The target is ribonuclease H from an unclassified Chloroflexota bacterium.

Target sequence: MIEIYTDGACKGNPGKGGWAAIIINQGNKSLISGANEHTTNNKMELTAVIRALETLVPGQTATVFSDSQYVINSITRNWKRNANLELWKEFDLLNQNLTVTWKWVKGHSGHALNEEADQLANKEVEKMNNKTT

Starting minibinder sequence: MKPSEKSKRKIKLYIEQIPSEAKQIARLIKASKSSNSSFKLSPEDLKARLEFLAKLERKLYRLIKKQ

Predicted complex (target, then binder):
């Protein structure tokens, strides 16, 4: 079974953002992350999901844990997708070849891997501000 | 719906999906080489993805050939 834990972060809205995903596959842990200098929190939450799903081979089954009501409800409750239409098209093309169970988790509720994904996403934002001498 | 219209819809779907799958493979290769990632792309996974892409291309060819 494959488990995916995602989070996005953004300082400002819009502002500097980061995203992260943790993929657990048969006990193997993989970390992926990225940054964006001008984005929104919802874009980063959705990007994290999209990049994580890209690591799956077509036909695979996974469970995705996210604290994003925007992402989870847009997928599971058919909330209107008035923004981020290109990202949602990319999501749909990926998701149609996968079997994904979507789990909402309350942010900061002690879910260790979601907290780790949050920390990774925030580190991406911090890297954009860091200068070394 | 007429059979020719169903075939045109399938052709459109494959035309959209094939480049998307190719872009995903390219991003995974890049991610497997990135210092920001612990992701590894196994040869078995890469083979499976390339075979899936080839399958999509063959399905598209067969649909166009029937036009």
């Amino acid at each position: 079974m494959i488990e995916i834990y995602t989070d996005g972060a953004c300082k400002g809205n819009p502002g500097k953002g980061g995203w992260a995903a943790i993929i657990i596959n048969q006990g193997n842990k993989s970390l992926i992350s990225g940054a964006n200098e001008h984005t929104t929190n919802n874009k980063m939450e959705l990007t994290a999901v999209i990049r994580a799903l890209e690591t799956l081979v077509p036909g695979q089954t996974a469970t995705v844990f996210s604290d994003s009501q925007y992402v989870i409800n847009s997928i599971t409750r058919n909330w209107k997708r008035n923004a981020n239409l290109e990202l949602w098209k990319e999501f749909d093309l990926l998701n149609q070849n996968l079997t994904v169970t979507w789990k909402w988790v309350k942010g900061h509720s002690g879910h260790a891997l979601n907290e780790e994904a949050d920390q990774l996403a925030n580190k991406e934002v911090e890297k954009m501000n860091n200068k070394t001498t | 719906m007429k059979p020719s219209e169903k075939s045109k819809r399938k052709i459109k779907l494959y035309i959209e999906q094939i480049p998307s799958e190719a872009k995903q493979i390219a991003r995974l290769i890049k991610a497997s080489k990135s210092s920001n990632s612990s992701f590894k792309l196994s040869p078995e996974d890469l083979k499976a993805r390339l075979e899936f892409l080839a399958k999509l291309e063959r399905k598209l060819y067969r649909l166009i050939k029937k036009q």

All structures and binding effects described here are computed, not measured.

## Variant 1: Pro43Ala

Pro43, in the binder's second helix, makes no stable contact with the target. Replacing it with alanine leaves the ranking essentially unchanged, and the starting design remains the incumbent, the best design so far. Ala43 makes no contact either, which probably explains the indifference.

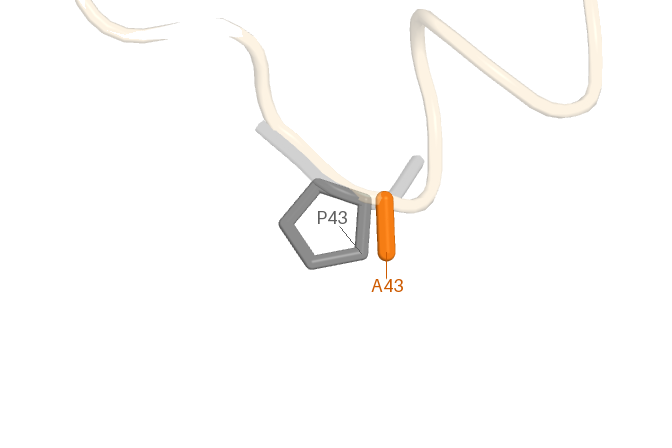
Pro43Ala, with no target residue near enough to draw; close-ups show old side chains in gray, new ones in orange and target residues in blue. Throughout, dashed lines are the polar contacts of just the one model drawn; the text counts only contacts that most of the models share.

## Variant 2: Ser20Gln + Arg27Gly

In the binder's first helix, Ser20 grazes the target's Leu93. Arg27 forms salt bridges with target Glu54 and Glu90 and lies against Arg51, despite their like charges. The variant ranks lower, and the model cannot place it reliably. Glycine gives up the salt bridges and tends to destabilize helices, though Gln20 may also contribute.

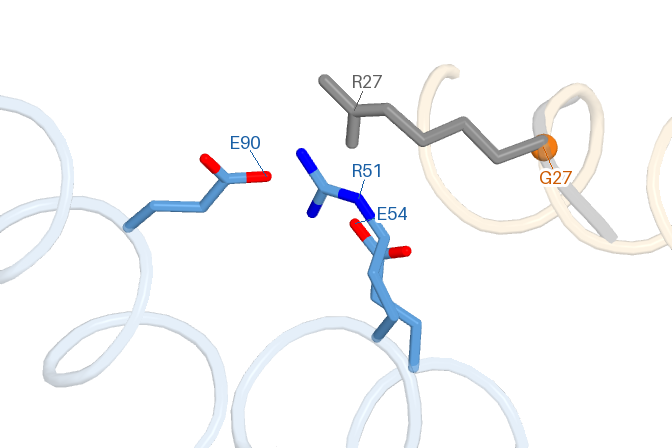
Arg27Gly beside target Arg51, Glu54 and Glu90.

## Variant 3: Leu28Ile + Phe52Leu

Binder Leu28, in the first helix, rests on target Glu54 and Thr55, while Phe52, in the second, covers Pro58 and Asn97. The pair is expected to reduce affinity, and the binding geometry becomes uncertain. Both positions stay hydrophobic, so shape may matter: isoleucine branches closer to the backbone, and leucine lacks a flat ring.

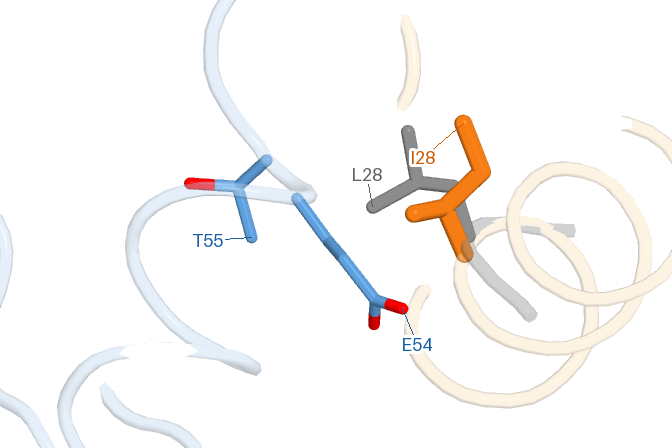
Leu28Ile beside target Glu54 and Thr55.

## Variant 4: Glu16Arg + Arg27Phe

Glu16, in the binder's first helix, brushes target Lys89 and Leu93, and Arg27 pairs with the two target glutamates. This variant ranks below the incumbent and has no dependable placement. Phenylalanine cannot form salt bridges, and Arg16 would bring positive charge toward Lys89; either could be responsible.

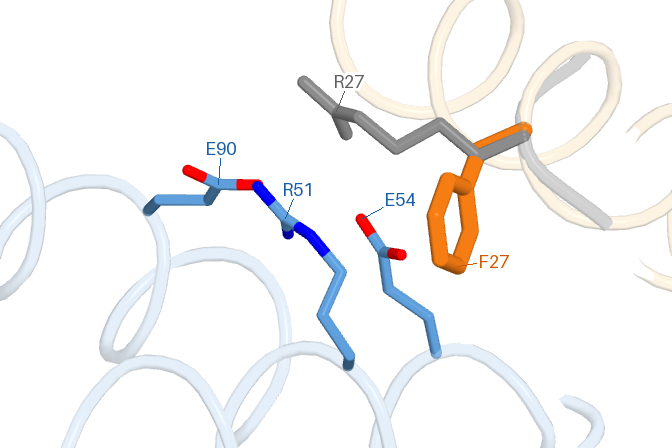
Arg27Phe overlaid on the incumbent's pose, with target Arg51, Glu54 and Glu90.

## Variant 5: Gln17Phe + Arg27Tyr

Binder Gln17, in the first helix, hydrogen-bonds to target Asn97, while Arg27 holds its salt bridges. Two aromatics in their place are expected to reduce affinity. No clear binding mode emerges, plausibly because Phe17 cannot keep the hydrogen bond and Tyr27 has no charge to offer the glutamates.

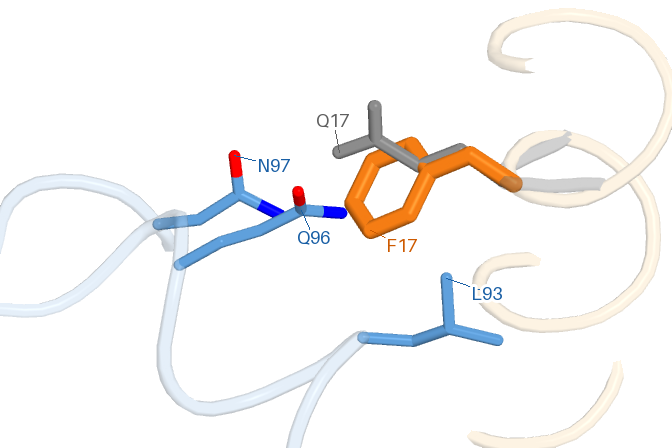
Gln17Phe overlaid on the incumbent's pose, with target Leu93, Gln96 and Asn97.

## Variant 6: Glu16Asp + Pro19Ile

Binder Glu16 only skims target Lys89 and Leu93, and Pro19, in the same helix, has no lasting target contact. The variant ranks higher and becomes the incumbent.

Asp16 forms a salt bridge with Lys89 and sits against Leu93. Binder Ser20 also settles onto Leu93, although binder Lys12 now approaches the like-charged Lys89. The shorter acid may position its charge better, while Ile19, still without a contact, may steady the helix by displacing proline. Their contributions cannot be separated.

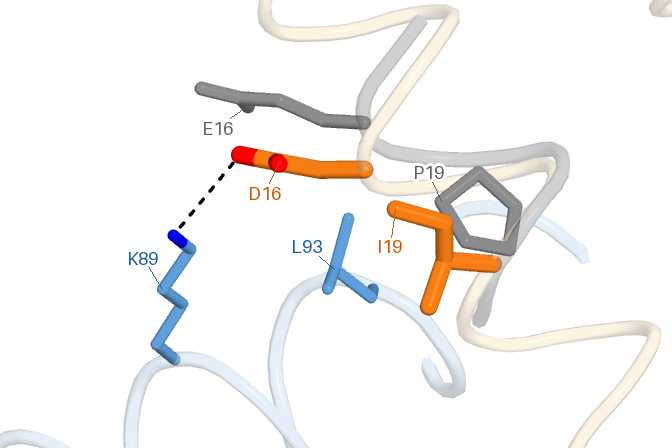
Glu16Asp + Pro19Ile with target Lys89 and Leu93.

## Variant 7: Gln24Arg + Arg49Phe

Gln24, in the binder's first helix, lies against target Glu54 and Leu94. Arg49, in the second, hydrogen-bonds to the backbone of target Glu54 and Leu56 and touches Pro58. Together the replacements are expected to enhance affinity, and both are carried forward.

Arg24 now supplies those backbone hydrogen bonds and leans on Glu54. Phe49 covers the target's Leu56, Val57 and Pro58, and binder Ala48 meets Val57. The replacements look complementary: one takes over the polar role, freeing the other to bury a nonpolar loop. That apparently outweighs the packing lost between binder Ser20 and target Leu93, and between binder Arg27 and target Glu54.

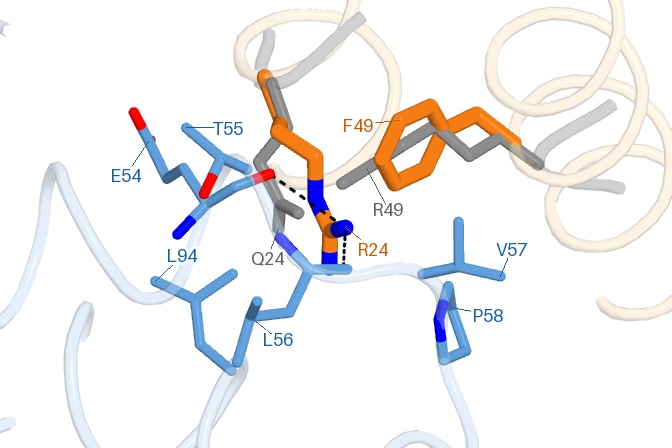
Gln24Arg + Arg49Phe with target Glu54 through Pro58 and Leu94.

## Variant 8: Leu28Asp + Phe49Leu

Binder Leu28 sits on target Glu54 and Thr55, and Phe49 spans Leu56 to Pro58. The variant ranks far lower, with no trustworthy arrangement of the complex. Aspartate would put negative charge beside Glu54, and leucine probably covers less of the loop than the ring does.

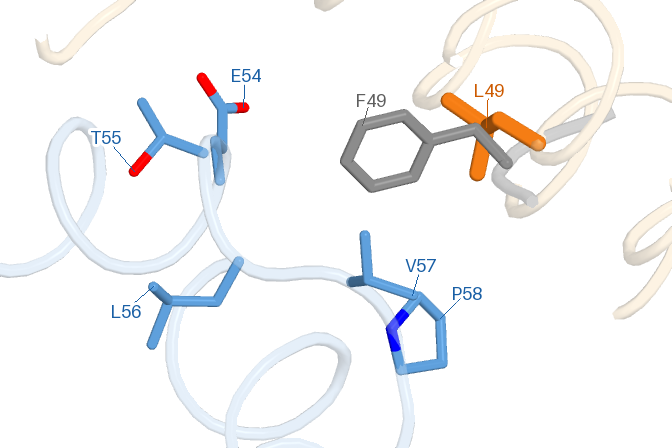
Phe49Leu overlaid on the incumbent's pose, with target Glu54 through Pro58.

## Variant 9: Glu21Gln + Leu28Ala

Glu21, in the binder's first helix, makes glancing contact with target Asn97, and Leu28 lies on Glu54 and Thr55. A large reduction in affinity is expected.

Gln21 grazes target Pro58, and Ala28 loses steady contact altogether. Binder Arg24 gains a hydrogen bond to the target's Leu53 backbone and contacts with Pro58 and Leu94, without rescuing the design. Lost leucine packing is the likelier cause, though it is not isolated.

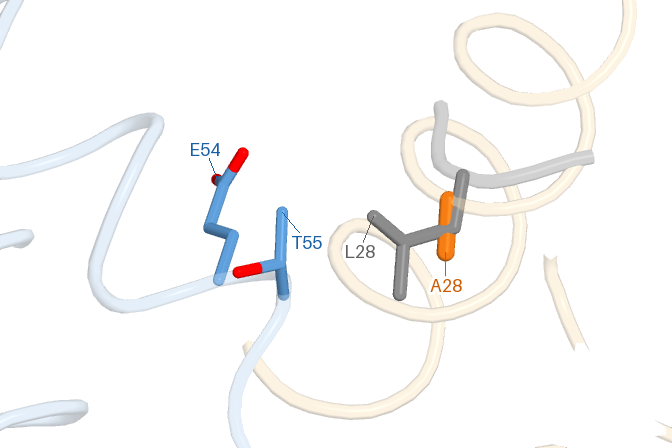
Leu28Ala beside target Glu54 and Thr55.

## Variant 10: Ser4Ala + Phe39Tyr

Ser4, early in the binder's first helix, has no stable target contact. Phe39, in the loop between the helices, nestles against target Ile32 and Thr55. The variant ranks higher and takes over as incumbent.

Tyr39 keeps the same partners and Ala4 still has none, so the contacts do not explain the gain. Alanine's preference for helices or tyrosine's added hydroxyl might help.

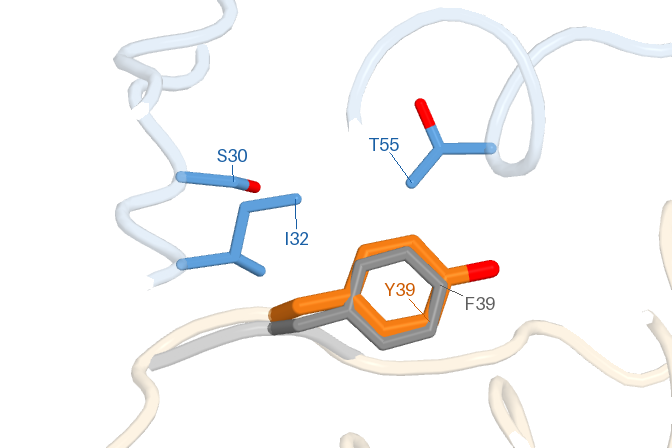
Phe39Tyr with target Ser30, Ile32 and Thr55.

## Variant 11: Arg27Met + Ser38Asp

Binder Arg27 lies by target Arg51 and pairs with acidic side chains, notably Glu54. Ser38, in the binder's loop, hydrogen-bonds to the backbone of Leu31 in a target strand, partly through its own backbone. The variant ranks much lower and cannot be placed with confidence. Methionine keeps a long side chain but no charge, and aspartate cannot donate a hydrogen bond as serine's hydroxyl can. Either loss could matter.

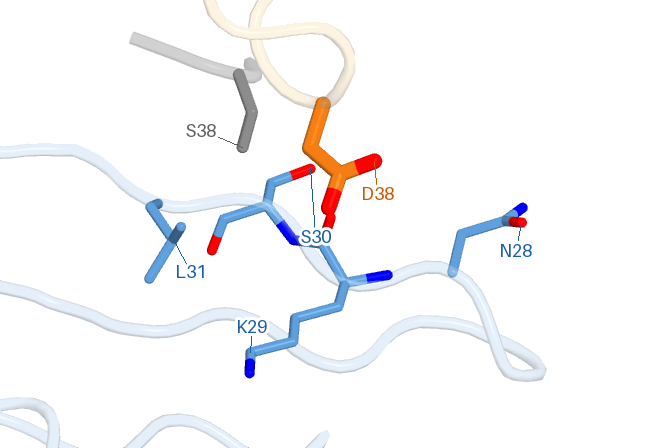
Ser38Asp overlaid on the incumbent's pose, with target Asn28, Lys29, Ser30 and Leu31.

## Variant 12: Leu13Lys + Leu50Lys

Neither Leu13, in the binder's first helix, nor Leu50, in its second, holds a target contact. Expected affinity stays about the same, and the incumbent stands. The lysines find no target partners either, which likely explains why so large a chemical change is tolerated.

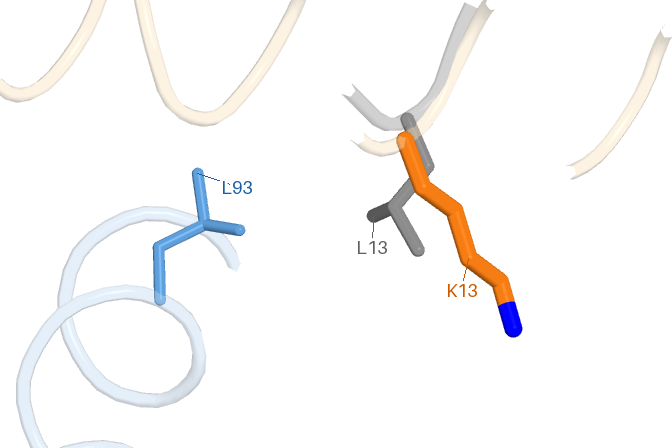
Leu13Lys near target Leu93.

## Variant 13: Ser20Val

In the incumbent, binder Ser20 makes only marginal contact with target Leu93. Valine here is expected to enhance affinity, and it is carried forward.

Val20 fits against both Leu93 and Leu94 on a target helix. As the sole replacement, it earns the credit, most likely because a compact nonpolar side chain buries these leucines better than a hydroxyl does.

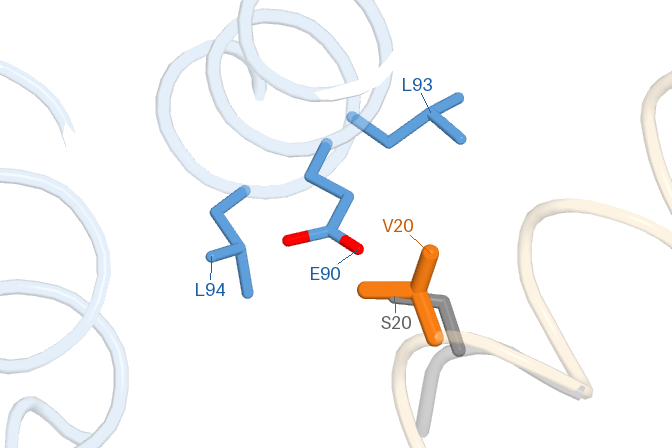
Ser20Val with target Glu90, Leu93 and Leu94.

## Variant 14: Asn36Asp + Ser37Val

In the binder's loop, Asn36 hydrogen-bonds to target Lys127, and Ser37 to the Leu31 backbone. The variant ranks about level with the incumbent and is not adopted.

Asp36 only brushes Lys127, with no salt bridge despite the opposite charges, while Val37 rests on target Ile32. New packing may roughly offset the lost hydrogen bonds.

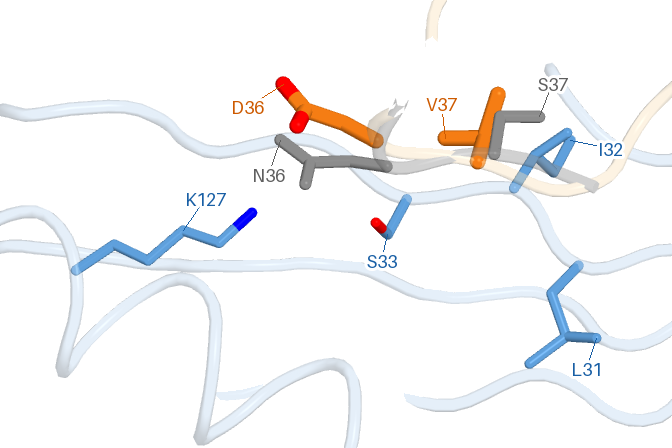
Asn36Asp + Ser37Val with target Leu31, Ile32, Ser33 and Lys127.

## Variant 15: Asp45Met + Phe49His

Asp45, in the binder's second helix, sits against target Val57, and Phe49 covers Leu56 to Pro58. These replacements are expected to reduce affinity sharply.

Met45 merely grazes Thr55 and Val57, and His49 only skims Glu54 through Pro58. Binder Val20 loses target Leu93. New contacts from binder Gln17 to target Gln96, and from binder Arg24 to target Leu53 and Leu94, do not compensate. The smaller, more polar histidine ring probably suits the nonpolar loop poorly, though methionine may share the blame.

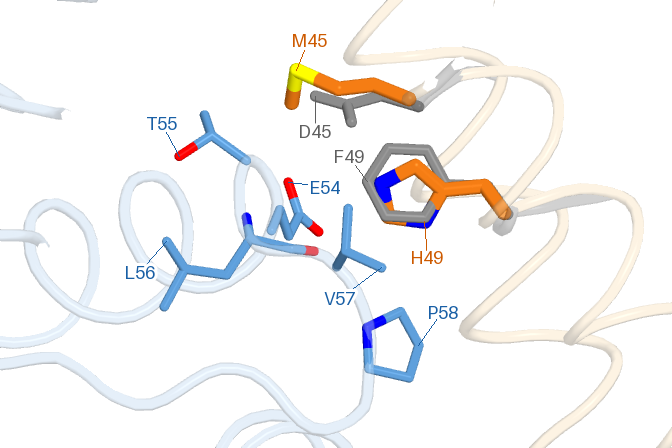
Asp45Met + Phe49His with target Glu54 through Pro58.

## Variant 16: Arg24Lys + Phe52Leu

Binder Arg24 hydrogen-bonds to the backbone of target Glu54 and Leu56, and Phe52 lies over Pro58 and Asn97. Conservative as the replacements are, the variant ranks far lower and its placement is unresolved. Lysine keeps the charge but may not bridge two backbone carbonyls as arginine's guanidinium can. Phe52Leu also appears in the lower-ranked variant 3, so losing that ring is another plausible cause.

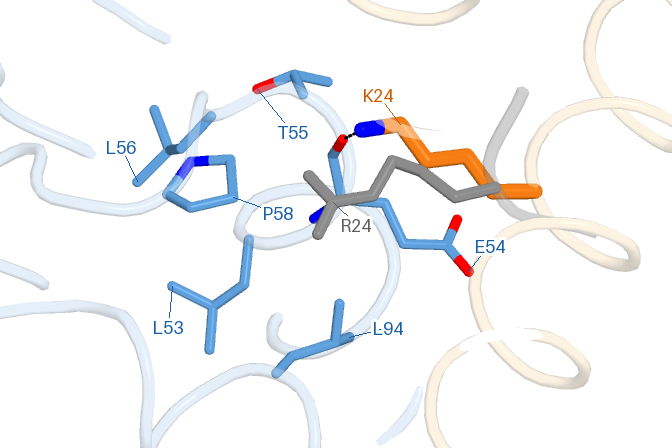
Arg24Lys with target Leu53, Glu54, Thr55, Leu56, Pro58 and Leu94.

## Variant 17: Asp16Gln + Asp45Val

Binder Asp16 lies against target Lys89 and forms a salt bridge with it, while Asp45 touches Val57. The variant falls far below the incumbent in the ranking.

Val45 keeps the Val57 contact, but Gln16 has no steady partner. Binder Val20 comes off both target leucines, and binder Lys12 leaves Lys89. This suggests that the salt bridge anchors this stretch of the first helix, although an effect of Val45 cannot be excluded.

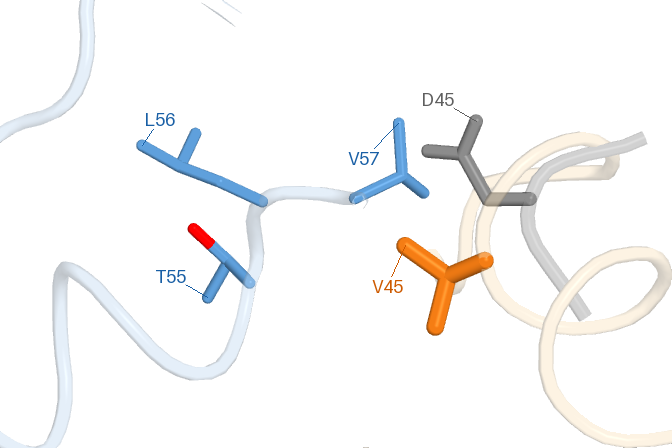
Asp45Val with target Thr55, Leu56 and Val57.

## Variant 18: Leu28Ser + Tyr39Thr

Binder Leu28 contacts target Glu54 and Thr55, and Tyr39 in the incumbent reaches Ser30, Ile32 and Thr55. The pair is expected to reduce affinity greatly, and the model finds no reliable fit. Two small polar side chains probably leave the surface around Thr55 uncovered.

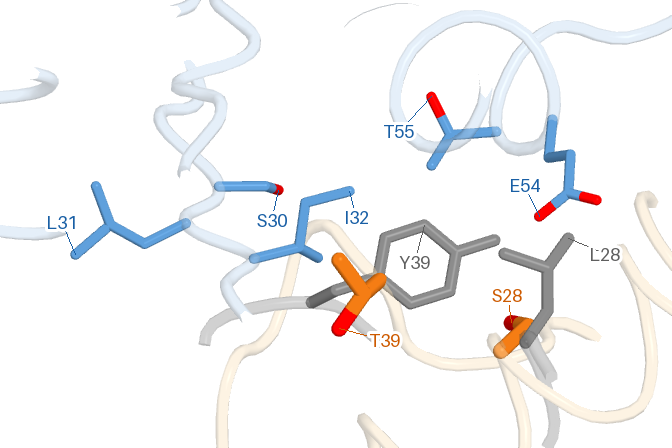
Leu28Ser + Tyr39Thr overlaid on the incumbent's pose, with target Ser30, Leu31, Ile32, Glu54 and Thr55.

## The final design and what the target favors

The best design is variant 13, which carries Ser4Ala + Glu16Asp + Pro19Ile + Ser20Val + Gln24Arg + Phe39Tyr + Arg49Phe. It ranks far above the start, and its interface is predicted with confidence.

Final sequence: MKPAEKSKRKIKLYIDQIIVEAKRIARLIKASKSSNSSYKLSPEDLKAFLEFLAKLERKLYRLIKKQ

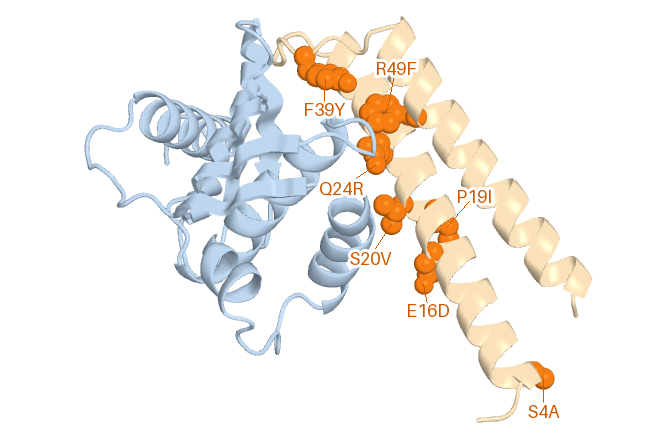
The whole final complex, with the target in pale blue, the binder in pale orange and side chains that differ from the start as orange spheres.

The predictions center on the target's Glu54 to Pro58 segment. They favor binder Arg24 for hydrogen bonds to its backbone, Arg27 for a salt bridge to Glu54, leucine at 28 against Glu54 and Thr55, and phenylalanines at 49 and 52 over the loop. On one flank, the target's Lys89 suits a short acid at binder position 16, and its Leu93 and Leu94 suit valine at 20. On the other, the binder's loop meets a target strand, with Ser38 bonding to Leu31 and an aromatic at 39 covering Ile32. Binder positions 13, 43 and 50 tolerate the changes tried, as do 36 and 37 together.

The predictions disfavor removing the charge at binder positions 16 or 27, substituting lysine for Arg24, replacing Leu28 or Asp45, and shrinking the rings at 39, 49 or 52. All of these warnings come from paired replacements, so the cost of each alone remains uncertain.